# Mutating an antibody Fv against a Nanoarchaeota NUDIX protein

The target was a NUDIX domain-containing protein from a Nanoarchaeota archaeon.

Target (residues unprefixed): MNELVKMKELAGCRIEKDGKTLLLHRIKHNYWELPGGKIDLGETPIQAAIRETKEETGCDVKIIEELKPIIYEFLGKTVKSHQFKARIINGEPRVTEPDVFDDIKYVDIKKEKDIAPNLKVKIK

Starting Fv (heavy chain H:, light chain L:, each numbered sequentially): VH: EVQLVESGGGLVQPDGSLRLSCAVSGYPNINEMNLNWIRQTPGKGLEWVASVYSGDRKYYNPSVKGRITISRDGSKNTFYLQMNSLRAEDTAVYYCAKTPDDILLSFFDVWGQGTLVTVSS VL: DIQLTQSPSSLSASVGDRVTITCRASKSVFDPFFDGLNWYQQKPGRAPKLLIYAADNLYSGVPSRFSGSGSGTHFTLTISSLQPEDFATYYCQQDYSAPDTFGQGTKVEIK

Modelled complex:
Amino acid sequence: MNELVKMKELAGCRIEKDGKTLLLHRIKHNYWELPGGKIDLGETPIQAAIRETKEETGCDVKIIEELKPIIYEFLGKTVKSHQFKARIINGEPRVTEPDVFDDIKYVDIKKEKDIAPNLKVKIK
Amino acid sequence: EVQLVESGGGLVQPDGSLRLSCAVSGYPNINEMNLNWIRQTPGKGLEWVASVYSGDRKYYNPSVKGRITISRDGSKNTFYLQMNSLRAEDTAVYYCAKTPDDILLSFFDVWGQGTLVTVSS
Amino acid sequence: DIQLTQSPSSLSASVGDRVTITCRASKSVFDPFFDGLNWYQQKPGRAPKLLIYAADNLYSGVPSRFSGSGSGTHFTLTISSLQPEDFATYYCQQDYSAPDTFGQGTKVEIK
């Protein structure tokens, strides 16, 4: 019962170019994911998405549209993923945390099999 | 069931070279397998050495970078660790280990029994 | 590198005892989806054996007396009722960032 009210919440940015999405590749879990992460105490999902994108890619972004949150199960836990369409307004995407990520690029999500669970769920 | 068997350990001189082998059975295509070398010494305990993932992405512990390379030979179902410029601190039991096929999991679920490498002067 | 510190380094216990081992990480090991913290058992002369993955998930074939808990930087392995075959050394390991790192180990000995 209490586990349903302890839903994990994440926030991330969808930054698209020519039908492809900007993703980071995680070394240890061998998959591609959105720039994003955990929402800090006192932070809105939008604030978290912008902060994590800056921390992970070095880019400042402008939020264009809030997408419907994605709710899914992973390892027996419920996760709510807040996703925002965004545009880069400053910086060039780069790997800022090389111990965690080893690649960053625009990926065709429809062709890539090694993508995070919150990218496999259809959005609108 | 997947089984991993290491071989090629032994006594080697400082600055010497040694190639360890990990024979893999019970898996269809070793080139798609996530494989690792982990070593263990009384002084440093368990230490990750190197990993190869699907897509042939290879990662090395900075402590051994430049002296160690890993490779897979699908025709022989064998995963290799080539060690060069060996030092006393490389003395350890070397384990071959598997990471699950699941792209989100990278724990070590199957281990070999290990092979001892001793570097002595 | 993420350092993992286990506590205690060793302990003596009797069959039937509840045993608790802690692992503290120098940085959070929370992947956006789970905590990248695993627990292994090792007996002398043998390779480590996986017990718990992603902080609290019991690996297939592992007895239910083993459980894991914790998040972020603080993690616990619990053996609810120690059995003769559980006298071994236990290691935590993080798979959040490269290089993977292990705790220094906790030796559980017969009292």
């Amino acid at each position: 019962m209490n586990e349903l009210v302890k839903m994990k919440e994440l926030a991330g940015c969808r930054i698209e170019k020519d039908g492809k999405t900007l993703l980071l590749h995680r070394i240890k879990h061998n998959y591609w994911e959105l720039p994003g992460g955990k929402i800090d105490l006192g932070e809105t999902p939008i604030q978290a998405a912008i902060r994590e994108t800056k921390e992970e890619t070095g880019c400042d972004v402008k939020i264009i549209e809030e997408l419907k949150p994605i709710i899914y199960e992973f390892l027996g836990k419920t996760v709510k993923s807040h996703q925002f369409k965004a545009r880069i307004i400053n910086g060039e995407p780069r790997v800022t945390e090389p111990d965690v990520f080893d690649d960053i690029k625009y990926v065709d999500i429809k062709k890539e099999k090694d993508i995070a669970p919150n990218l496999k769920v259809k959005i609108k | 069931e997947v089984q991993l068997v290491e071989s090629g350990g032994g006594l080697v001189q400082p600055d010497g070279s040694l190639r360890l082998s990990c024979a893999v059975s019970g898996y269809p295509n070793i080139n798609e397998m996530n494989l690792n070398w982990i070593r263990q010494t009384p002084g440093k305990g368990l230490e990750w050495v190197a990993s190869v993932y699907s897509g042939d992405r290879k990662y090395y512990n900075p402590s051994v970078k430049g002296r160690i390379t890993i490779s897979r030979d699908g025709s022989k179902n064998t995963f290799y660790l080539q060690m060069n410029s060996l030092r006393a601190e490389d003395t350890a039991v070397y384990y071959c280990a598997k990471t699950p096929d699941d792209i989100l999991l990278s724990f070590f679920d199957v281990w070999g029994q290990g092979t001892l490498v001793t570097v002595s002067s | 590198d993420i350092q993992l510190t286990q506590s205690p380094s060793s302990l003596s216990a009797s069959v039937g005892d509840r045993v608790t081992i802690t692992c503290r990480a120098s940085k959070s090991v929370f992947d956006p989806f789970f905590d990248g913290l695993n627990w292994y058992q090792q007996k002398p002369g043998r390779a480590p054996k996986l017990l718990i993955y992603a902080a609290d998930n019991l690996y297939s074939g592992v007895p239910s007396r083993f459980s894991g808990s914790g998040s972020g930087t603080h993690f616990t392995l619990t053996i609810s009722s120690l059995q003769p075959e559980d006298f071994a050394t236990y290691y935590c390991q993080q798979d959040y960032s490269a290089p993977d790192t292990f705790g220094q180990g906790t030796k559980v000995e017969i009292k």

Every structure and binding outcome below was predicted computationally, and none was measured.

## 1. L:S97E

The L:S97E change seemed to do nothing to predicted binding, and the starting design remained the baseline. In CDR-L3, L:Ser97 had rested against Asp99 of the target. Glutamate kept that contact while bringing a negative charge close to the aspartate, a pairing that was apparently tolerated here.

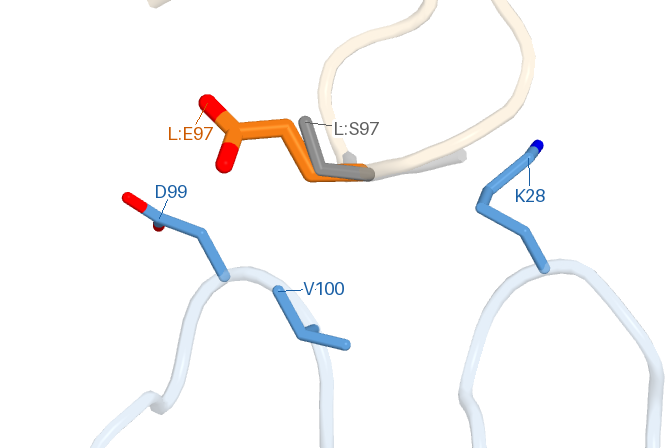
L:S97E near Lys28, Asp99 and Val100, with the old side chain in gray, the new one in orange and target residues in blue. In every panel, a dashed line is a polar contact in that particular model; only those that persist from model to model count as bonds in the text.

## 2. H:Y53D/H:S106Q/L:D100E

With H:Y53D/H:S106Q/L:D100E, the binder was expected to bind far less tightly. All three positions had bordered Lys28: H:Tyr53 hydrogen-bonded to it and leaned on Asn30, L:Asp100 formed a salt bridge with it, and H:Ser106 grazed it and His29. The variant could not be placed reliably on the target, so its contacts were unknown and no single mutation could be blamed.

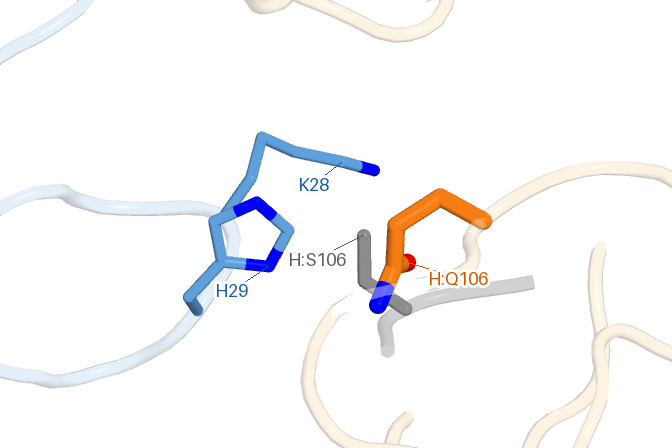
H:S106Q beside Lys28 and His29.

## 3. L:A54I

Compared with the baseline, the binder carrying L:A54I showed essentially no change in predicted affinity. In CDR-L2, L:Ala54 had hardly reached Leu75, whereas isoleucine packed against it, as did the neighboring L:Tyr53. Meanwhile L:Phe33 lost Phe74 and L:Phe34 lost Leu75, suggesting that hydrophobic contact had merely been redistributed. The mutation was not kept.

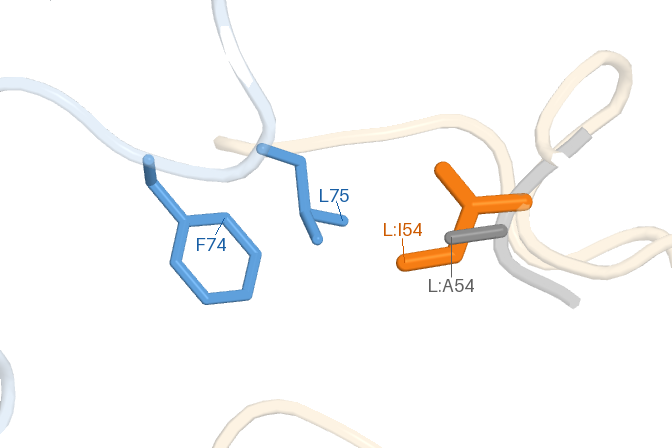
L:A54I beside Phe74 and Leu75.

## 4. L:F30L

The modelled interaction was undisturbed by L:F30L, and the baseline stood. In CDR-L1, L:Phe30 had lain against Lys8 and Lys38, while the smaller leucine reached only Lys38. Elsewhere, L:Asp31 lost its salt bridge to Arg26 and H:Ser106 gained a hydrogen bond to His29. An aromatic ring appeared dispensable at this position.

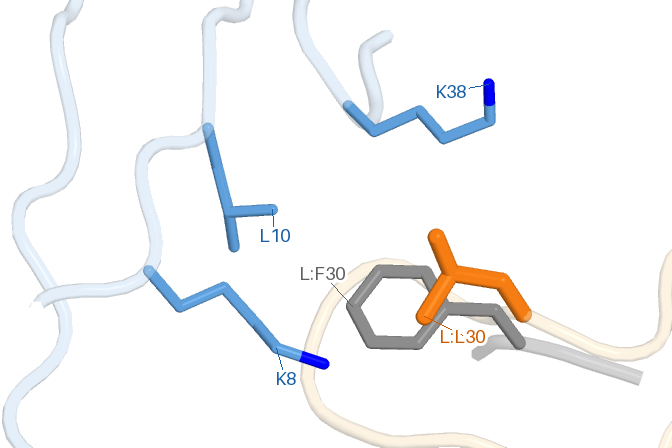
L:F30L with Lys8, Leu10 and Lys38.

## 5. H:I103P

Predicted binding after H:I103P was better than that of the baseline, and the mutation was carried forward. In CDR-H3, H:Ile103 had contacted Tyr31 and Asp114. Proline kept Tyr31, left Asp114 and formed a hydrogen bond to His29 through its backbone.

H:Leu104 also gained His29 and L:Tyr53 gained Leu75, although L:Phe33 drew away from Tyr31 and Phe74, and L:Phe34 from Leu75. Proline restricts backbone motion, so it may have held CDR-H3 in a shape suited to the target loop around His29.

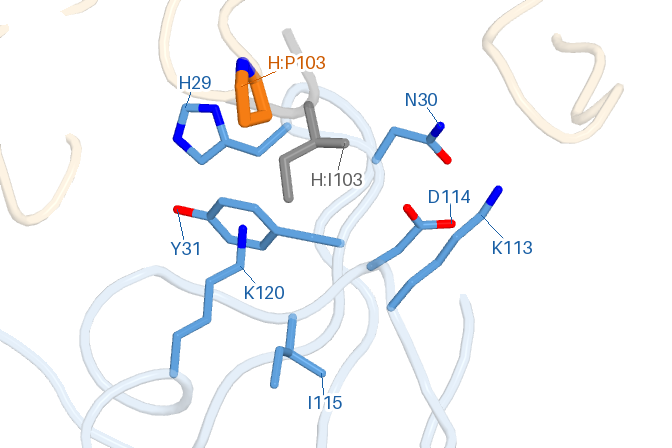
H:I103P with nearby target residues including His29, Asn30, Tyr31 and Asp114.

## 6. H:S54A/H:Y59W/L:F30W

For H:S54A/H:Y59W/L:F30W, the model expected binding to fall. In CDR-H2, the backbone hydrogen bond from H:Ser54 to Asn30 disappeared with alanine. H:Trp59 kept Ile27 but lost the packing and hydrogen bond that tyrosine had made with Asp102. H:Tyr53 also let go of Lys28 and Asn30.

On the light chain, L:Trp30 added Leu10 to its lysine contacts. The polar losses in CDR-H2 plausibly outweighed this extra packing, though the mutations were not tested separately.

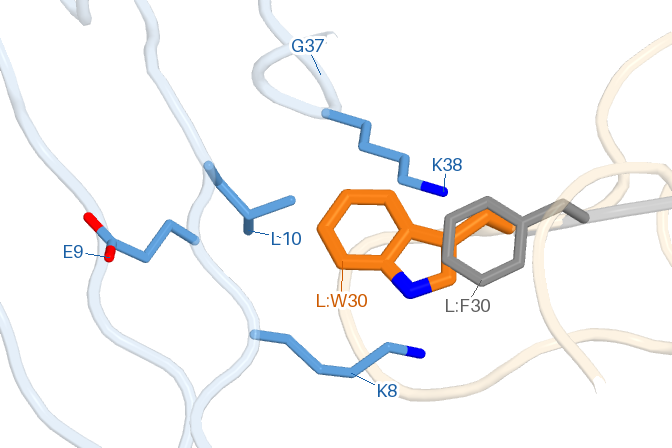
L:F30W with nearby target residues including Lys8, Leu10 and Lys38.

## 7. L:S97K

The L:S97K change seemed to hurt predicted binding badly. Lysine retained the serine's contact with Asp99, added a salt bridge to it and reached Val100, so the local contacts did not explain the result. Farther away, L:Asp31 lost its bridge to Arg26, but that had also happened harmlessly in variant 4. Since glutamate had been tolerated here, charge matching with Asp99 was a poor guide.

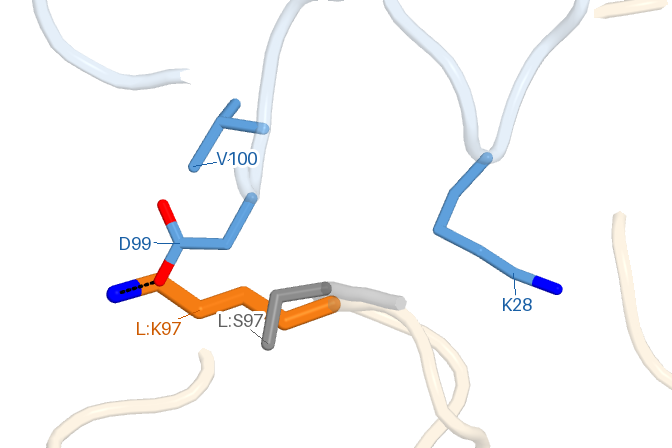
L:S97K near Lys28, Asp99 and Val100.

## 8. H:S106N

With H:S106N, the binder was expected to bind about as tightly as before, and the baseline stood. Like serine, asparagine at this CDR-H3 position touched Lys28 and hydrogen-bonded to its backbone. L:Phe34 regained Leu75, while H:Tyr53 lost its hydrogen bond to Lys28. In this background, one small polar side chain apparently stood in for another.

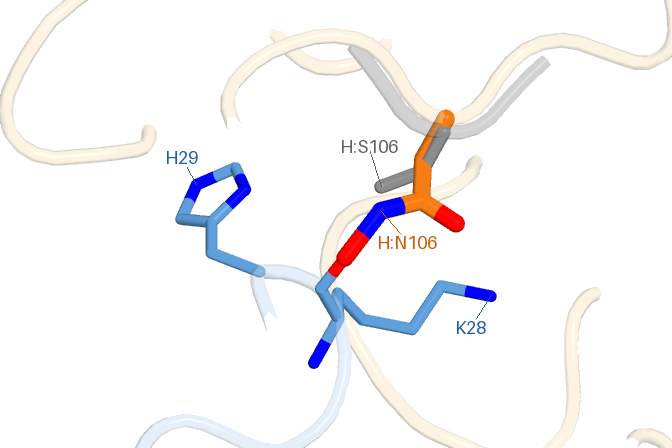
H:S106N beside Lys28 and His29.

## 9. H:G55E

Relative to the baseline, the binder carrying H:G55E showed a large loss of predicted affinity. H:Gly55, in CDR-H2, had made no lasting target contact. Glutamate hydrogen-bonded to Asn30 but sat near the like charge of Asp114, and the hydrogen bonds from H:Tyr53 to Lys28 and from H:Ser54 to Asn30 disappeared. Repulsion or the loss of glycine's flexibility may have unsettled the loop in this particular background.

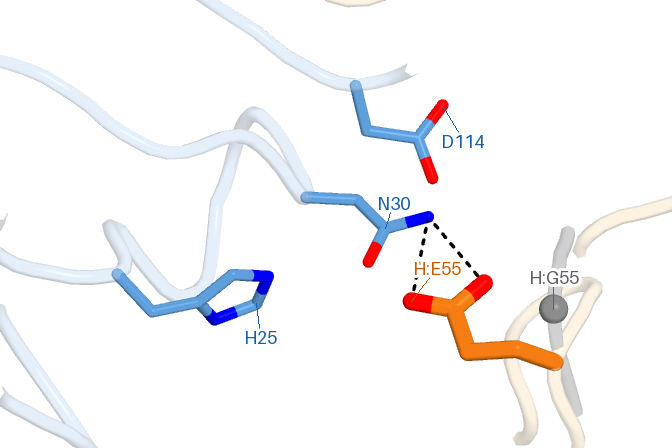
H:G55E with His25, Asn30 and Asp114.

## 10. H:L104V/L:D56S/L:Y96D

Owing to H:L104V/L:D56S/L:Y96D, the modelled interaction was severely undermined. H:Leu104 had nestled among His29, Tyr31, Phe74 and Pro117, L:Tyr96 had covered Val100, and L:Asp56 had only brushed Lys77. No trustworthy arrangement of the new complex emerged. Shortening the leucine and replacing the tyrosine with an acid could each have cost hydrophobic packing, but this remained conjecture.

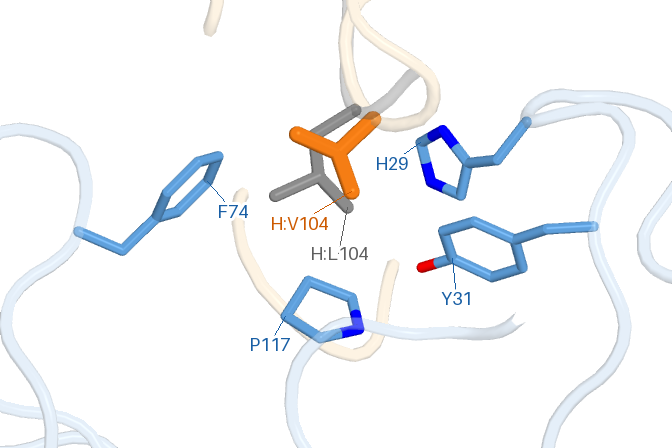
H:L104V among His29, Tyr31, Phe74 and Pro117.

## 11. H:G55E/L:D31Q/L:F34A

Computed binding after H:G55E/L:D31Q/L:F34A was better than that of the baseline, and all three mutations joined H:I103P. H:Glu55 again bonded to Asn30 and lay near Asp114. In CDR-L1, L:Gln31 gave up the aspartate's salt bridge to Arg26, kept its hold on His29 and added a backbone hydrogen bond to Lys8. L:Ala34 only skimmed Phe74, where phenylalanine had packed.

Around them, L:Phe30 gained Leu10, H:Ser106 gained His29, and H:Tyr53 moved its hydrogen bond to the Lys28 backbone. H:Ser54 and H:Pro103 lost their backbone hydrogen bonds. Because H:G55E alone had fared so poorly, the light-chain pair evidently made the difference, perhaps by letting CDR-L1 resettle. Neither member could be credited individually.

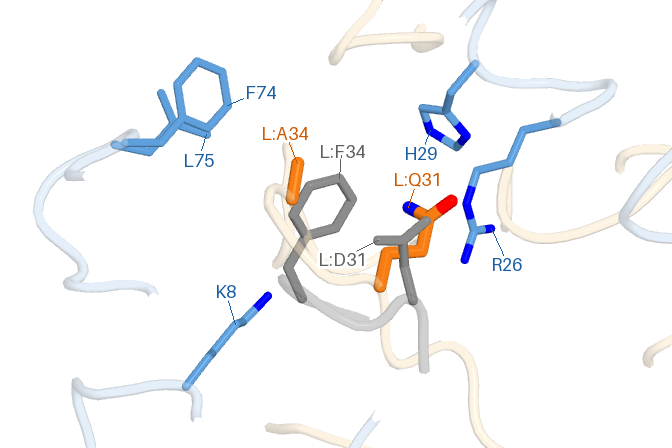
L:D31Q/L:F34A with Lys8, Arg26, His29, Phe74 and Leu75.

## 12. H:S106E/L:Y53T/L:D56P

For H:S106E/L:Y53T/L:D56P, the model expected binding to fall steeply from the new baseline. H:Glu106 still touched Lys28 and His29 but lacked serine's hydrogen bond to the Lys28 backbone, consistent with a carboxylate having no hydrogen to donate. Threonine lost the contact that the framework residue L:Tyr53 had made with Leu75, and proline removed the salt bridge from L:Asp56 to Lys77. Any of these losses could have contributed.

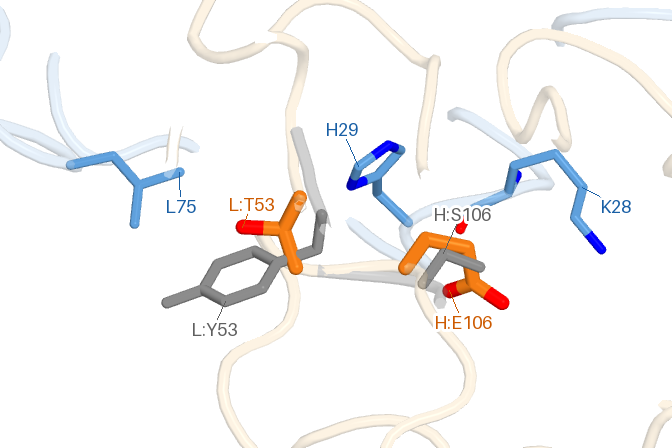
H:S106E/L:Y53T with Lys28, His29 and Leu75.

## 13. H:S106N

The H:S106N change seemed to hurt predicted binding on this baseline. Asparagine preserved the hydrogen bond to the Lys28 backbone but missed the His29 contact that serine had acquired since variant 8. H:Tyr53 also lost Lys28 and Asn30, and H:Arg57 lost its salt bridge to Asp102 while gaining contact with Asn30. The rearranged interface may have left less room for a side chain that had once been harmless.

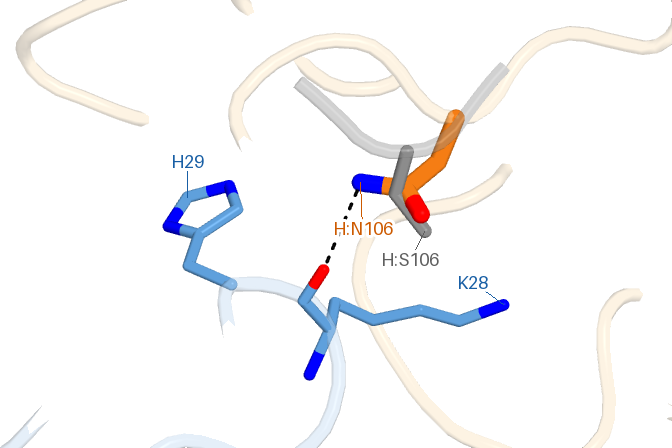
H:S106N next to Lys28 and His29.

## 14. L:Q31D/L:Y96A/L:S97E

With L:Q31D/L:Y96A/L:S97E, the binder was expected to bind much less tightly. The restored L:Asp31 kept the hydrogen bonds to Lys8 and His29, but paired with Lys28 instead of its former partner Arg26. L:Ala96 lost the tyrosine's packing on Val100, while L:Glu97 reached Val100 and placed its charge beside Asp99.

L:Ala34 and L:Asp95 also picked up Lys28, suggesting that the light chain had shifted along the target loop. The loss could not be assigned to one mutation, and new salt bridges did not prevent it.

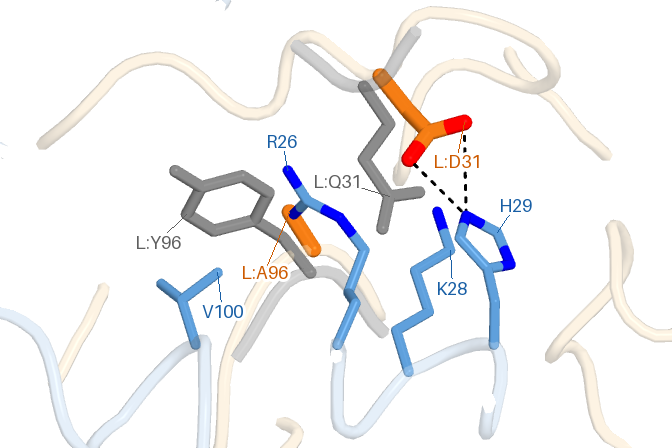
L:Q31D/L:Y96A with Arg26, Lys28, His29 and Val100.

## 15. H:R57Q/L:N57R/L:A98V

Against the baseline, the binder carrying H:R57Q/L:N57R/L:A98V showed a sharp drop in computed affinity. H:Arg57 had packed against and hydrogen-bonded to His25 while forming a salt bridge with Asp102. Glutamine did none of this and merely grazed Asn30.

L:Arg57 kept Leu75 and added a hydrogen bond to its backbone, and L:Val98 preserved alanine's contacts with Ile27 and the Asp99 backbone. Removal of the heavy-chain arginine was therefore the likeliest cause, although it was not isolated.

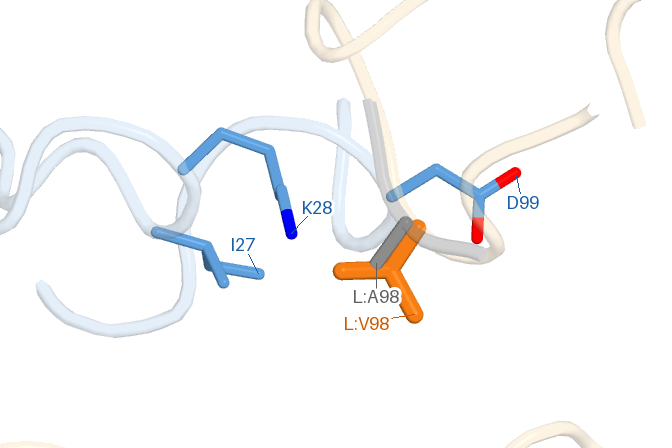
L:A98V near Ile27, Lys28 and Asp99.

## 16. H:R57G/H:Y59I/L:D56E

The predicted interaction was greatly weakened by H:R57G/H:Y59I/L:D56E. H:Gly57 retained none of the arginine's contacts, and H:Ile59 touched Ile27 and Lys28 without replacing tyrosine's hydrogen bond to Asp102. L:Glu56 maintained the salt bridge to Lys77. As in variants 6, 13 and 15, a poorer outcome coincided with a lost bond to Asp102, suggesting that this aspartate served as an anchor.

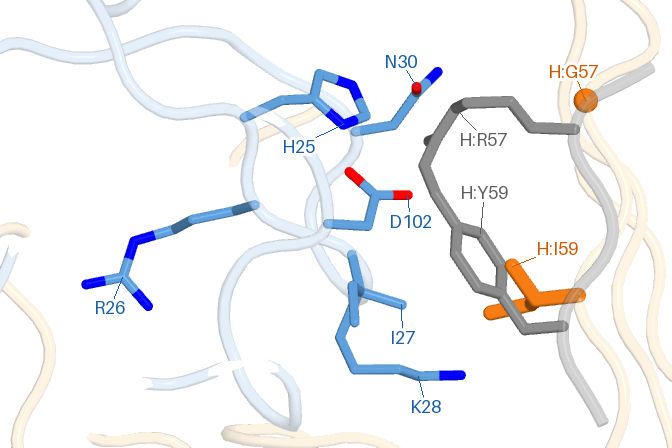
H:R57G/H:Y59I with nearby target residues including His25, Ile27, Lys28 and Asp102.

## 17. H:S54I

Predicted binding after H:S54I was on par with that of the baseline, and the mutation was not kept. By this stage H:Ser54 made only glancing contact with Asn30, and isoleucine did the same. The side chain seemed peripheral enough for added bulk to matter little.

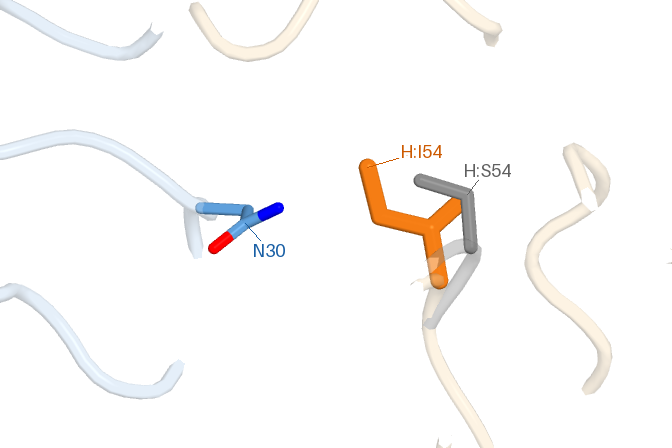
H:S54I beside Asn30.

## The final design

The best design was variant 11, carrying H:G55E/H:I103P/L:D31Q/L:F34A. It was predicted to bind far better than the starting Fv, and its interface was modelled with confidence.

Final Fv: VH: EVQLVESGGGLVQPDGSLRLSCAVSGYPNINEMNLNWIRQTPGKGLEWVASVYSEDRKYYNPSVKGRITISRDGSKNTFYLQMNSLRAEDTAVYYCAKTPDDPLLSFFDVWGQGTLVTVSS VL: DIQLTQSPSSLSASVGDRVTITCRASKSVFQPFADGLNWYQQKPGRAPKLLIYAADNLYSGVPSRFSGSGSGTHFTLTISSLQPEDFATYYCQQDYSAPDTFGQGTKVEIK

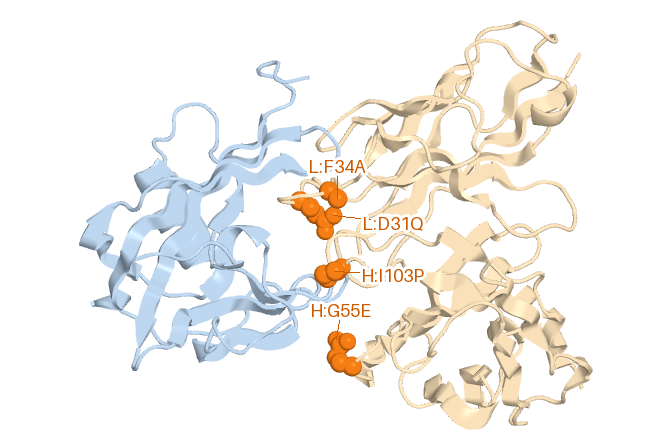
The whole final complex, with the target in pale blue, the binder in pale orange and side chains that differ from the start as orange spheres.

## What the predictions favored

Along the target loop from Ile27 to Asn30, the predictions favored closely fitted polar partners. Lys28 was held by a salt bridge from L:Asp100 and by hydrogen bonds to its backbone from H:Tyr53 and the small H:Ser106. His29 bonded to L:Gln31 and L:Asp95. Nearby, H:Pro103 gave the only gain traced to a single mutation.

At Asp102, the favored partners were a long cationic side chain, H:Arg57, which also engaged His25, and a hydroxyl-bearing aromatic, H:Tyr59. Acidic L:Asp35 and L:Asp56 met Lys8 and Lys77.

The surface formed by Tyr31, Phe74 and Pro117 was matched by bulky hydrophobic residues, H:Leu104 and L:Phe33, with H:Leu105 adding to Phe74. L:Tyr53 covered Leu75 and L:Tyr96 covered Val100. Hydrophobic substitutions at H:Ser54 and L:Ala54 brought no predicted benefit.

The predictions argued against lysine in place of L:Ser97, larger residues at H:Ser106 in the final background, and H:Glu55 without the accompanying CDR-L1 pair. They also disfavored combinations that stripped Asp102 of its partners or shrank H:Leu104 or L:Tyr96. Overall, they favored preserving the existing polar network and hydrophobic cover over simply adding salt bridges.